# Editing a nanobody against UPF0235 protein E6J87_04550

Target, bacterial UPF0235 protein E6J87_04550: MPPARCCPSSRASRRARSVGSGVRESAPVKLPIKAIPASSRNGVAGWLGDTLKVRVTAPAERGKANAAVEAVVAEALGVAAQCVRVVTGTTSPRKVVEITGLSEAEVYHRLRMP

Starting nanobody, numbered sequentially rather than by an antibody scheme: QVQLQESGGGLVQAGGSLRLSCAASEHDDDILAYGWFRQAPGKEREFVAAIRWVDDRTYYADSVKGRFTISRDNAKRTQYLQMSSLKPEDTAVYYCAASERLRYPGDPSRYKYWGQGTQVTVSS

All structures and binding changes here are computed predictions, unconfirmed by measurement.

## Trial 1

In the binder's CDR1, Asp29 contacts target Arg94, while Asp30 salt-bridges target Lys34 and touches Leu48. What happens to binding with Asp29Tyr and Asp30Asn?

Result: Predicted binding weakens, so the starting design remains the baseline, the best so far. Tyr29 keeps only a backbone hydrogen bond to Arg94, and Asn30 loses the salt bridge. Removing negative charge beside these basic residues probably hurts.

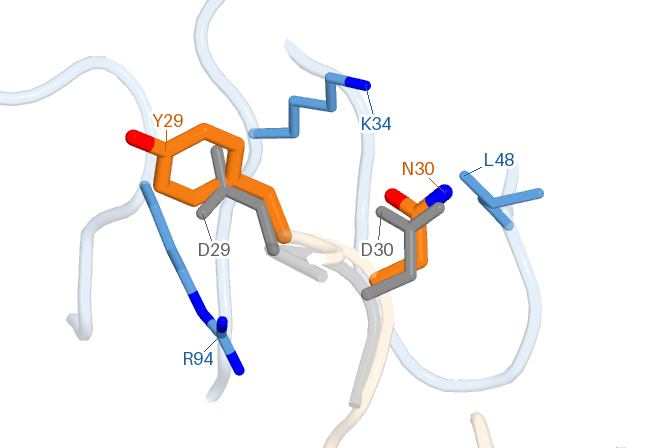
Asp30Asn and Asp29Tyr near target Lys34, Leu48 and Arg94, with old side chains gray, new ones orange and target residues blue. These views use one predicted model apiece and draw its polar contacts as dashes; only those that persist from model to model count as bonds in the text.

## Trial 2

Binder Asp29 touches target Arg94, and Leu32 rests against target Pro32 and Asp50. Are Asp29Leu and Leu32Phe worth making?

Result: Probably not; binding is predicted to fall. The variant has no reliable placement, so lost charge and added bulk are only possible causes.

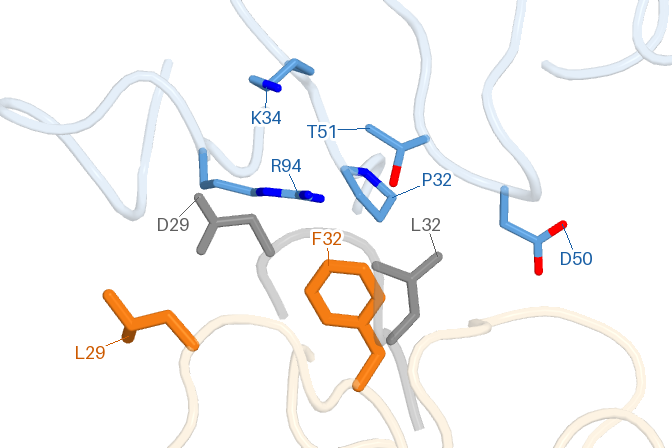
Leu32Phe and Asp29Leu near target Pro32, Asp50 and Arg94.

## Trial 3

In CDR2, Trp53 lies against target Arg94 and Val96, and Val54 against target Lys30, Pro32 and Val96. How should Trp53Glu with Val54Trp rank against the baseline?

Result: Far below it in predicted binding. The new contacts are uncertain, but tryptophan may be too large for valine's site.

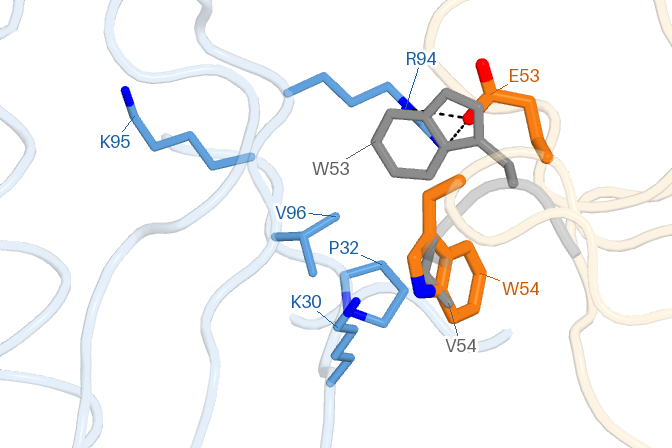
Val54Trp and Trp53Glu near target Lys30, Pro32, Arg94 and Val96.

## Trial 4

Binder Asp29 and Ile31 make backbone hydrogen bonds to target Arg94, while Leu32 touches target Pro32 and Asp50. Do Asp29Glu, Ile31Met and Leu32Asp improve binding?

Result: No, predicted binding is much worse. No dependable complex emerges, though Asp32 might be repelled by target Asp50.

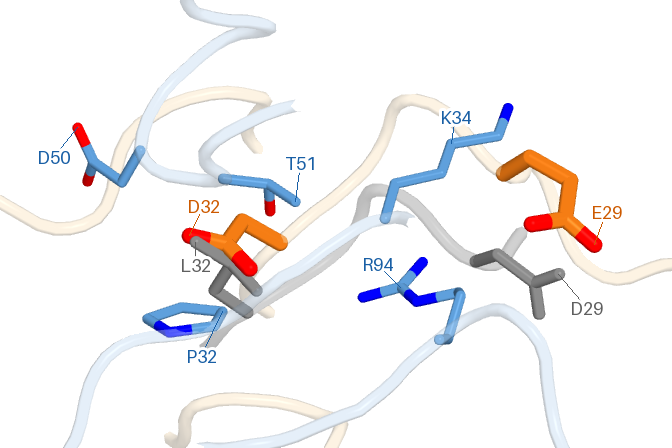
Leu32Asp and Asp29Glu near target Pro32, Asp50 and Arg94.

## Trial 5

Binder Leu32 and Val54 both touch target Pro32, and CDR3's Arg103 leans on target Tyr108. What happens with Leu32Trp, Val54Asp and Arg103Tyr?

Result: Modelled binding gets much weaker. The geometry is unresolved; burying a charge at position 54 is one plausible cost.

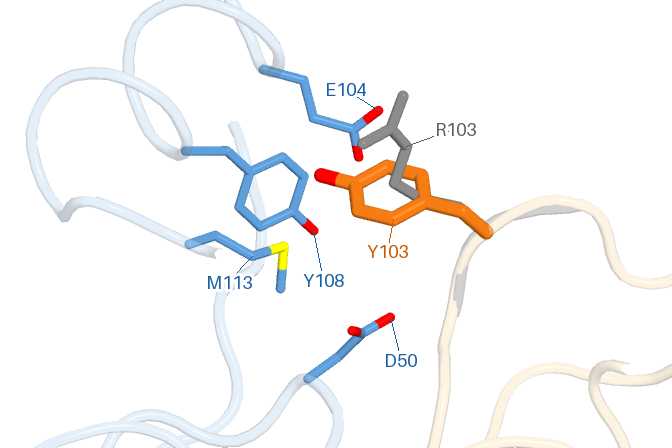
Arg103Tyr, overlaid on the baseline's pose, near target Asp50 and Tyr108.

## Trial 6

Binder Asp55 grazes target Lys30, and Glu100 hydrogen-bonds to target Asp50, backbone to backbone. Are Asp55Tyr and Glu100Asp worthwhile?

Result: Probably not; a large loss of binding is predicted. There are no trustworthy new contacts to explain it.

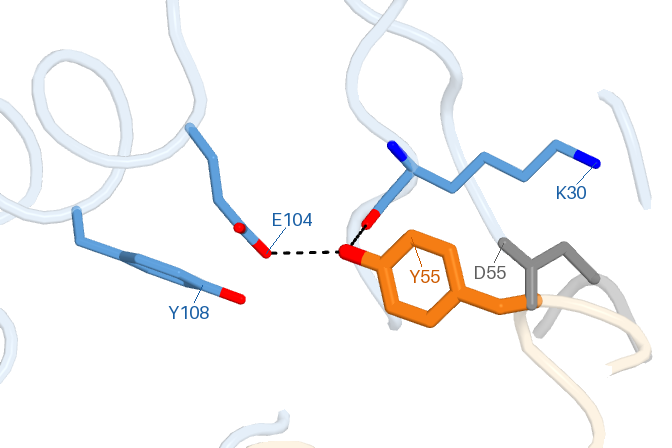
Asp55Tyr near target Lys30, Glu104 and Tyr108.

## Trial 7

Binder Leu32 meets target Pro32 and Asp50, while Arg52 just reaches target Glu104. Where should Leu32Phe with Arg52Gly rank?

Result: Far below the baseline in predicted binding. The binder's placement is uncertain. Phenylalanine may crowd its site, and glycine may loosen CDR2.

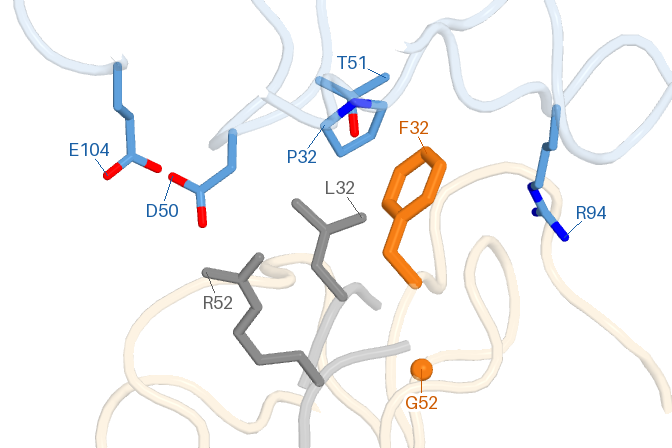
Leu32Phe and Arg52Gly near target Pro32, Asp50 and Glu104.

## Trial 8

Binder Leu32 and Val54 share contact with target Pro32. Do Leu32Trp and Val54Met improve binding?

Result: No, computed binding is much worse. No convincing arrangement appears. Every variant with an aromatic residue at binder position 32 has fared poorly, suggesting limited room, although each carries other edits.

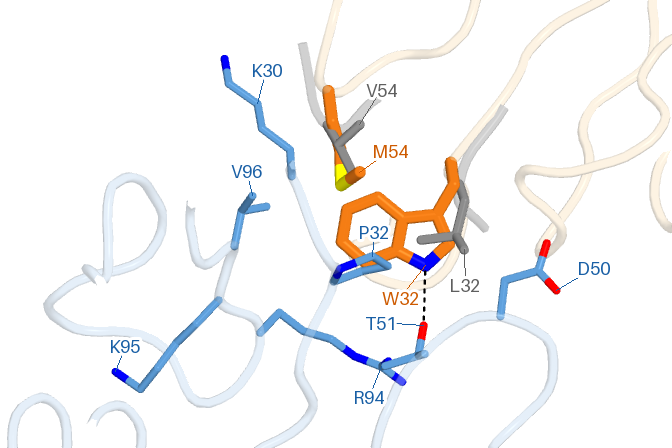
Leu32Trp and Val54Met near target Pro32, Asp50 and Val96.

## Trial 9

Binder Asp28 brushes target Arg94, Asp29 sits against it, and Arg101 touches target Gly49 and salt-bridges Asp50. What happens with Asp28Thr, Asp29Tyr and Arg101Lys?

Result: Predicted binding weakens sharply. Contacts cannot be assigned, but stripping acids from CDR1 may again be costly.

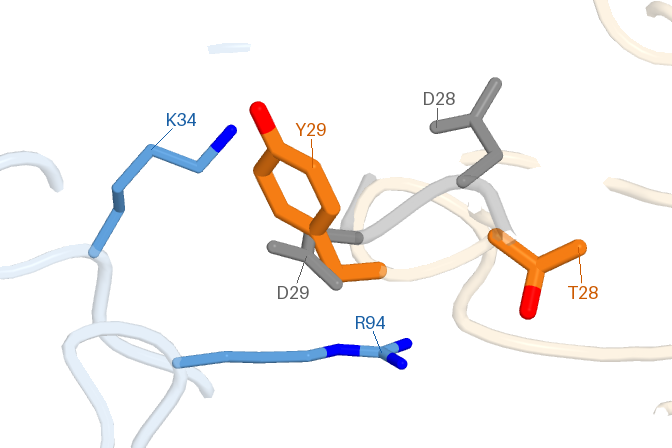
Asp29Tyr and Asp28Thr, overlaid on the baseline's pose, near target Lys34 and Arg94.

## Trial 10

Binder Leu32, Glu100 and Arg101 all meet target Asp50, through packing, a backbone hydrogen bond and a salt bridge respectively. Are Leu32Asn, Glu100Gln and Arg101Tyr worth making?

Result: Probably, yes. A large gain in binding is predicted, and all three edits enter the baseline. Asn32 still touches target Pro32 and adds hydrogen bonds to target Thr51 and Arg94. Gln100 keeps the backbone bond, and Tyr101 covers target Gly49 and Asp50 without the salt bridge.

Asparagine's small amide probably satisfies polar partners that leucine cannot, while neutral Gln100 may ease repulsion from Asp50. No edit can be credited alone.

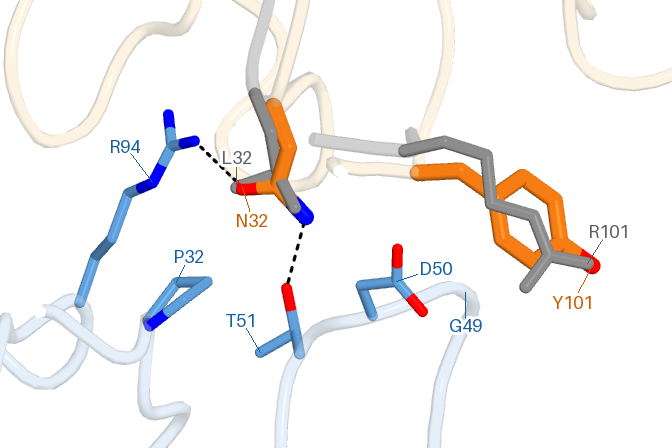
Leu32Asn and Arg101Tyr near target Gly49, Asp50, Thr51 and Arg94.

## Trial 11

Binder Asn32 now bonds to target Thr51 and Arg94, while Asp55 skims target Lys30. How should Asn32Ser with Asp55Gly rank?

Result: Far below the new baseline in predicted binding. The complex is poorly defined. Serine may be too short to reach asparagine's partners, though glycine could also contribute.

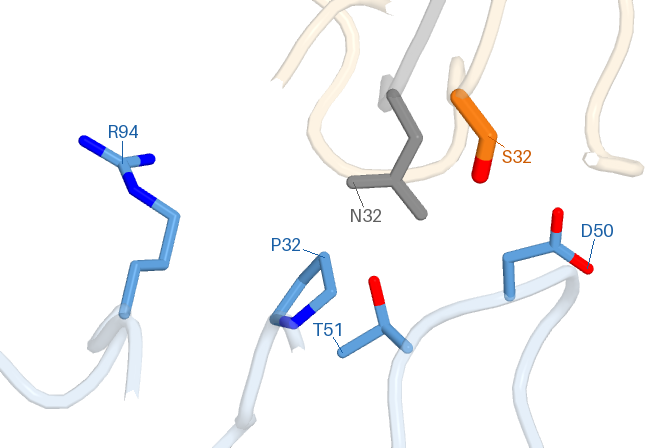
Asn32Ser near target Pro32, Thr51 and Arg94.

## Trial 12

Binder Asp30 pairs with target Lys34, Trp53 contacts target Arg94 and Val96, and Arg57 grazes target Glu104. Do Asp30Trp, Trp53Ile and Arg57His improve binding?

Result: No, the prediction is roughly neutral, and the baseline stays. Trp30 spreads over target Lys34, Leu48, Thr51 and Lys53, while binder Asp29 takes over the salt bridge. Ile53 and His57 make no lasting contact, and binder Ile31 and Val54 release target Arg94 and Val96 respectively. Gains and losses may cancel.

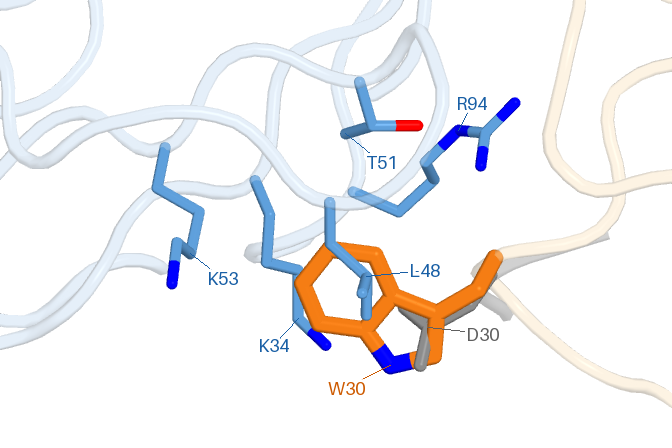
Asp30Trp near target Lys34, Leu48, Thr51 and Lys53.

## Trial 13

Binder Asp28 makes a backbone hydrogen bond to target Arg94, and Asp55 brushes target Lys30. Binder Arg103 engages target Asp50, Tyr108 and Met113. What happens with Asp28Gly, Asp55Gly and Arg103Gly?

Result: Predicted binding drops steeply. No clear binding mode emerges. The glycines remove Arg103's side-chain packing and probably make the loops floppier.

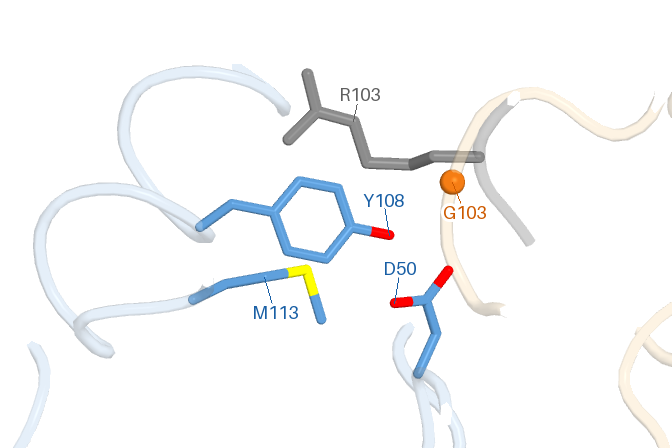
Arg103Gly, overlaid on the baseline's pose, near target Asp50, Tyr108 and Met113.

## Trial 14

Binder Gln100, Tyr101 and Leu102 all hold target Asp50, with Tyr101 also touching target Gly49 and Leu102 target Pro32. Are Gln100Val, Tyr101Ser and Leu102Pro worthwhile?

Result: Probably not; binding is predicted to fall greatly. Val100 keeps its backbone bond and touches Gly49, while Ser101 trades packing for a hydrogen bond to Asp50. Pro102 loses Pro32 and its backbone bond to Asp50, plausibly because proline has no amide hydrogen. Target Lys34 also switches from binder Asp30 to Asp29.

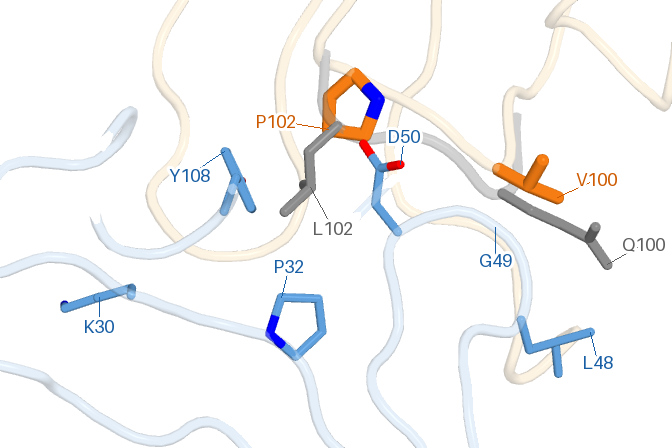
Leu102Pro and Gln100Val near target Pro32, Gly49 and Asp50.

## Trial 15

Binder Asp29, Asn32 and Trp53 all contact target Arg94. Where should a variant with Asp29Glu, Asn32Thr and Trp53Ile rank?

Result: Below the baseline in predicted binding. Glu29 salt-bridges Arg94, as does binder Asp30, which leaves target Lys34. Thr32 lacks asparagine's hydrogen bonds, Ile53 disengages, and binder Ile31 and Val54 lose contacts. The new salt bridges apparently cannot compensate.

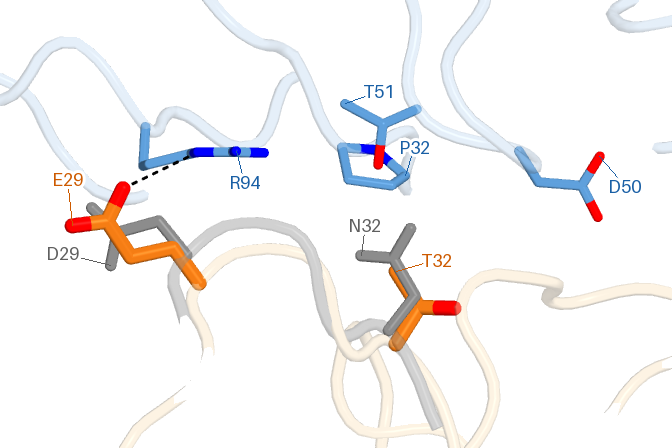
Asn32Thr and Asp29Glu near target Pro32, Thr51 and Arg94.

## Trial 16

Binder Trp53 rests on target Arg94 and Val96, while Pro105 has no persistent target contact. Do Trp53Ser and Pro105Leu improve binding?

Result: Yes, predicted binding improves, and both edits join the baseline. Ser53 only grazes Arg94, Leu105 makes no stable contact, and binder Ile31 loses its backbone bond to Arg94. These contacts do not explain the gain.

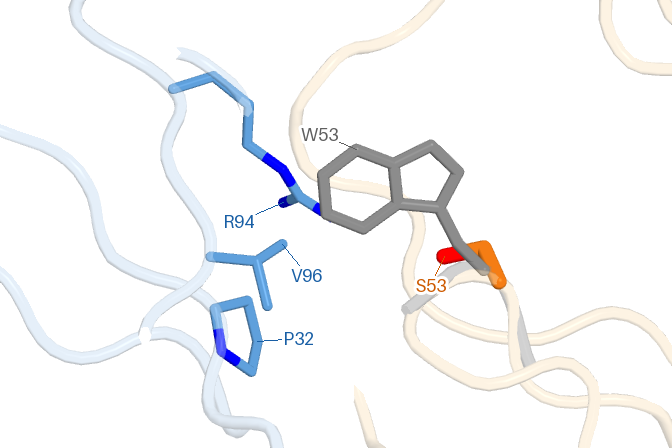
Trp53Ser near target Pro32, Arg94 and Val96.

## Trial 17

Binder Val54 sits against target Lys30, Pro32 and Val96, and Tyr101 against target Gly49 and Asp50. What happens with Val54Phe and Tyr101Ser?

Result: Predicted binding gets weaker. Phe54 keeps valine's partners, but Ser101 scarcely reaches Asp50, and binder Arg103 loses its bonds to that residue. A looser CDR3 grip may outweigh gains elsewhere, including a salt bridge from binder Arg57 to target Glu104.

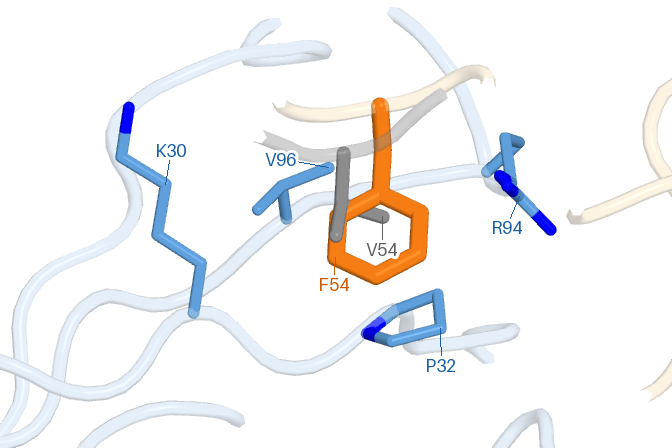
Val54Phe near target Lys30, Pro32 and Val96.

## What the predictions favor

The best design comes from trial 16: QVQLQESGGGLVQAGGSLRLSCAASEHDDDINAYGWFRQAPGKEREFVAAIRSVDDRTYYADSVKGRFTISRDNAKRTQYLQMSSLKPEDTAVYYCAASQYLRYLGDPSRYKYWGQGTQVTVSS

It carries Leu32Asn, Trp53Ser, Glu100Gln, Arg101Tyr and Pro105Leu. Its interface is confidently modelled, and its predicted binding is far better than the starting design's.

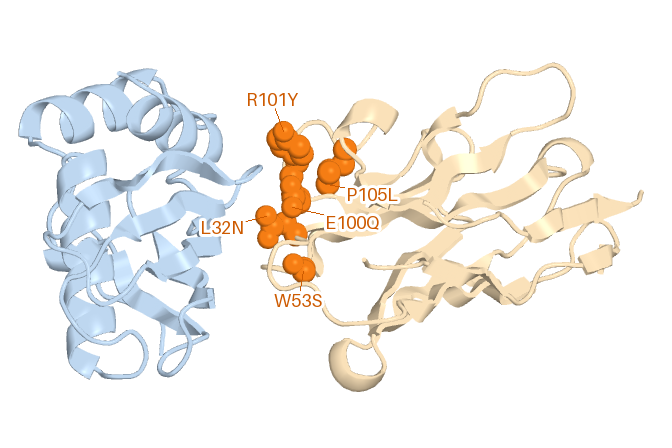
The final complex, with the target pale blue, the binder pale orange and changed side chains as orange spheres.

Because edits always come in groups, preferences at single positions are inferences. In CDR1, the predictions favor acidic residues at 29 and 30 facing target Arg94 and Lys34, although tryptophan at 30 appears tolerable when Asp29 takes over the salt bridge. Position 32 suits asparagine, a neutral amide reaching target Thr51 and Arg94.

In CDR2, compact, nonpolar Val54 fits target Lys30, Pro32 and Val96, and Arg52 pairs with target Glu104. Position 53 needs no large ring.

In CDR3, the predictions favor backbone hydrogen bonds to target Asp50, supported by neutral Gln100, aromatic Tyr101 and hydrophobic Leu102. Binder Arg103 adds a salt bridge to Asp50 and lies against target Tyr108.

They disfavor stripping CDR1's acids; aromatic, acidic or small hydroxyl side chains at 32; serine at 101; proline at 102; and glycine substitutions in the binding loops.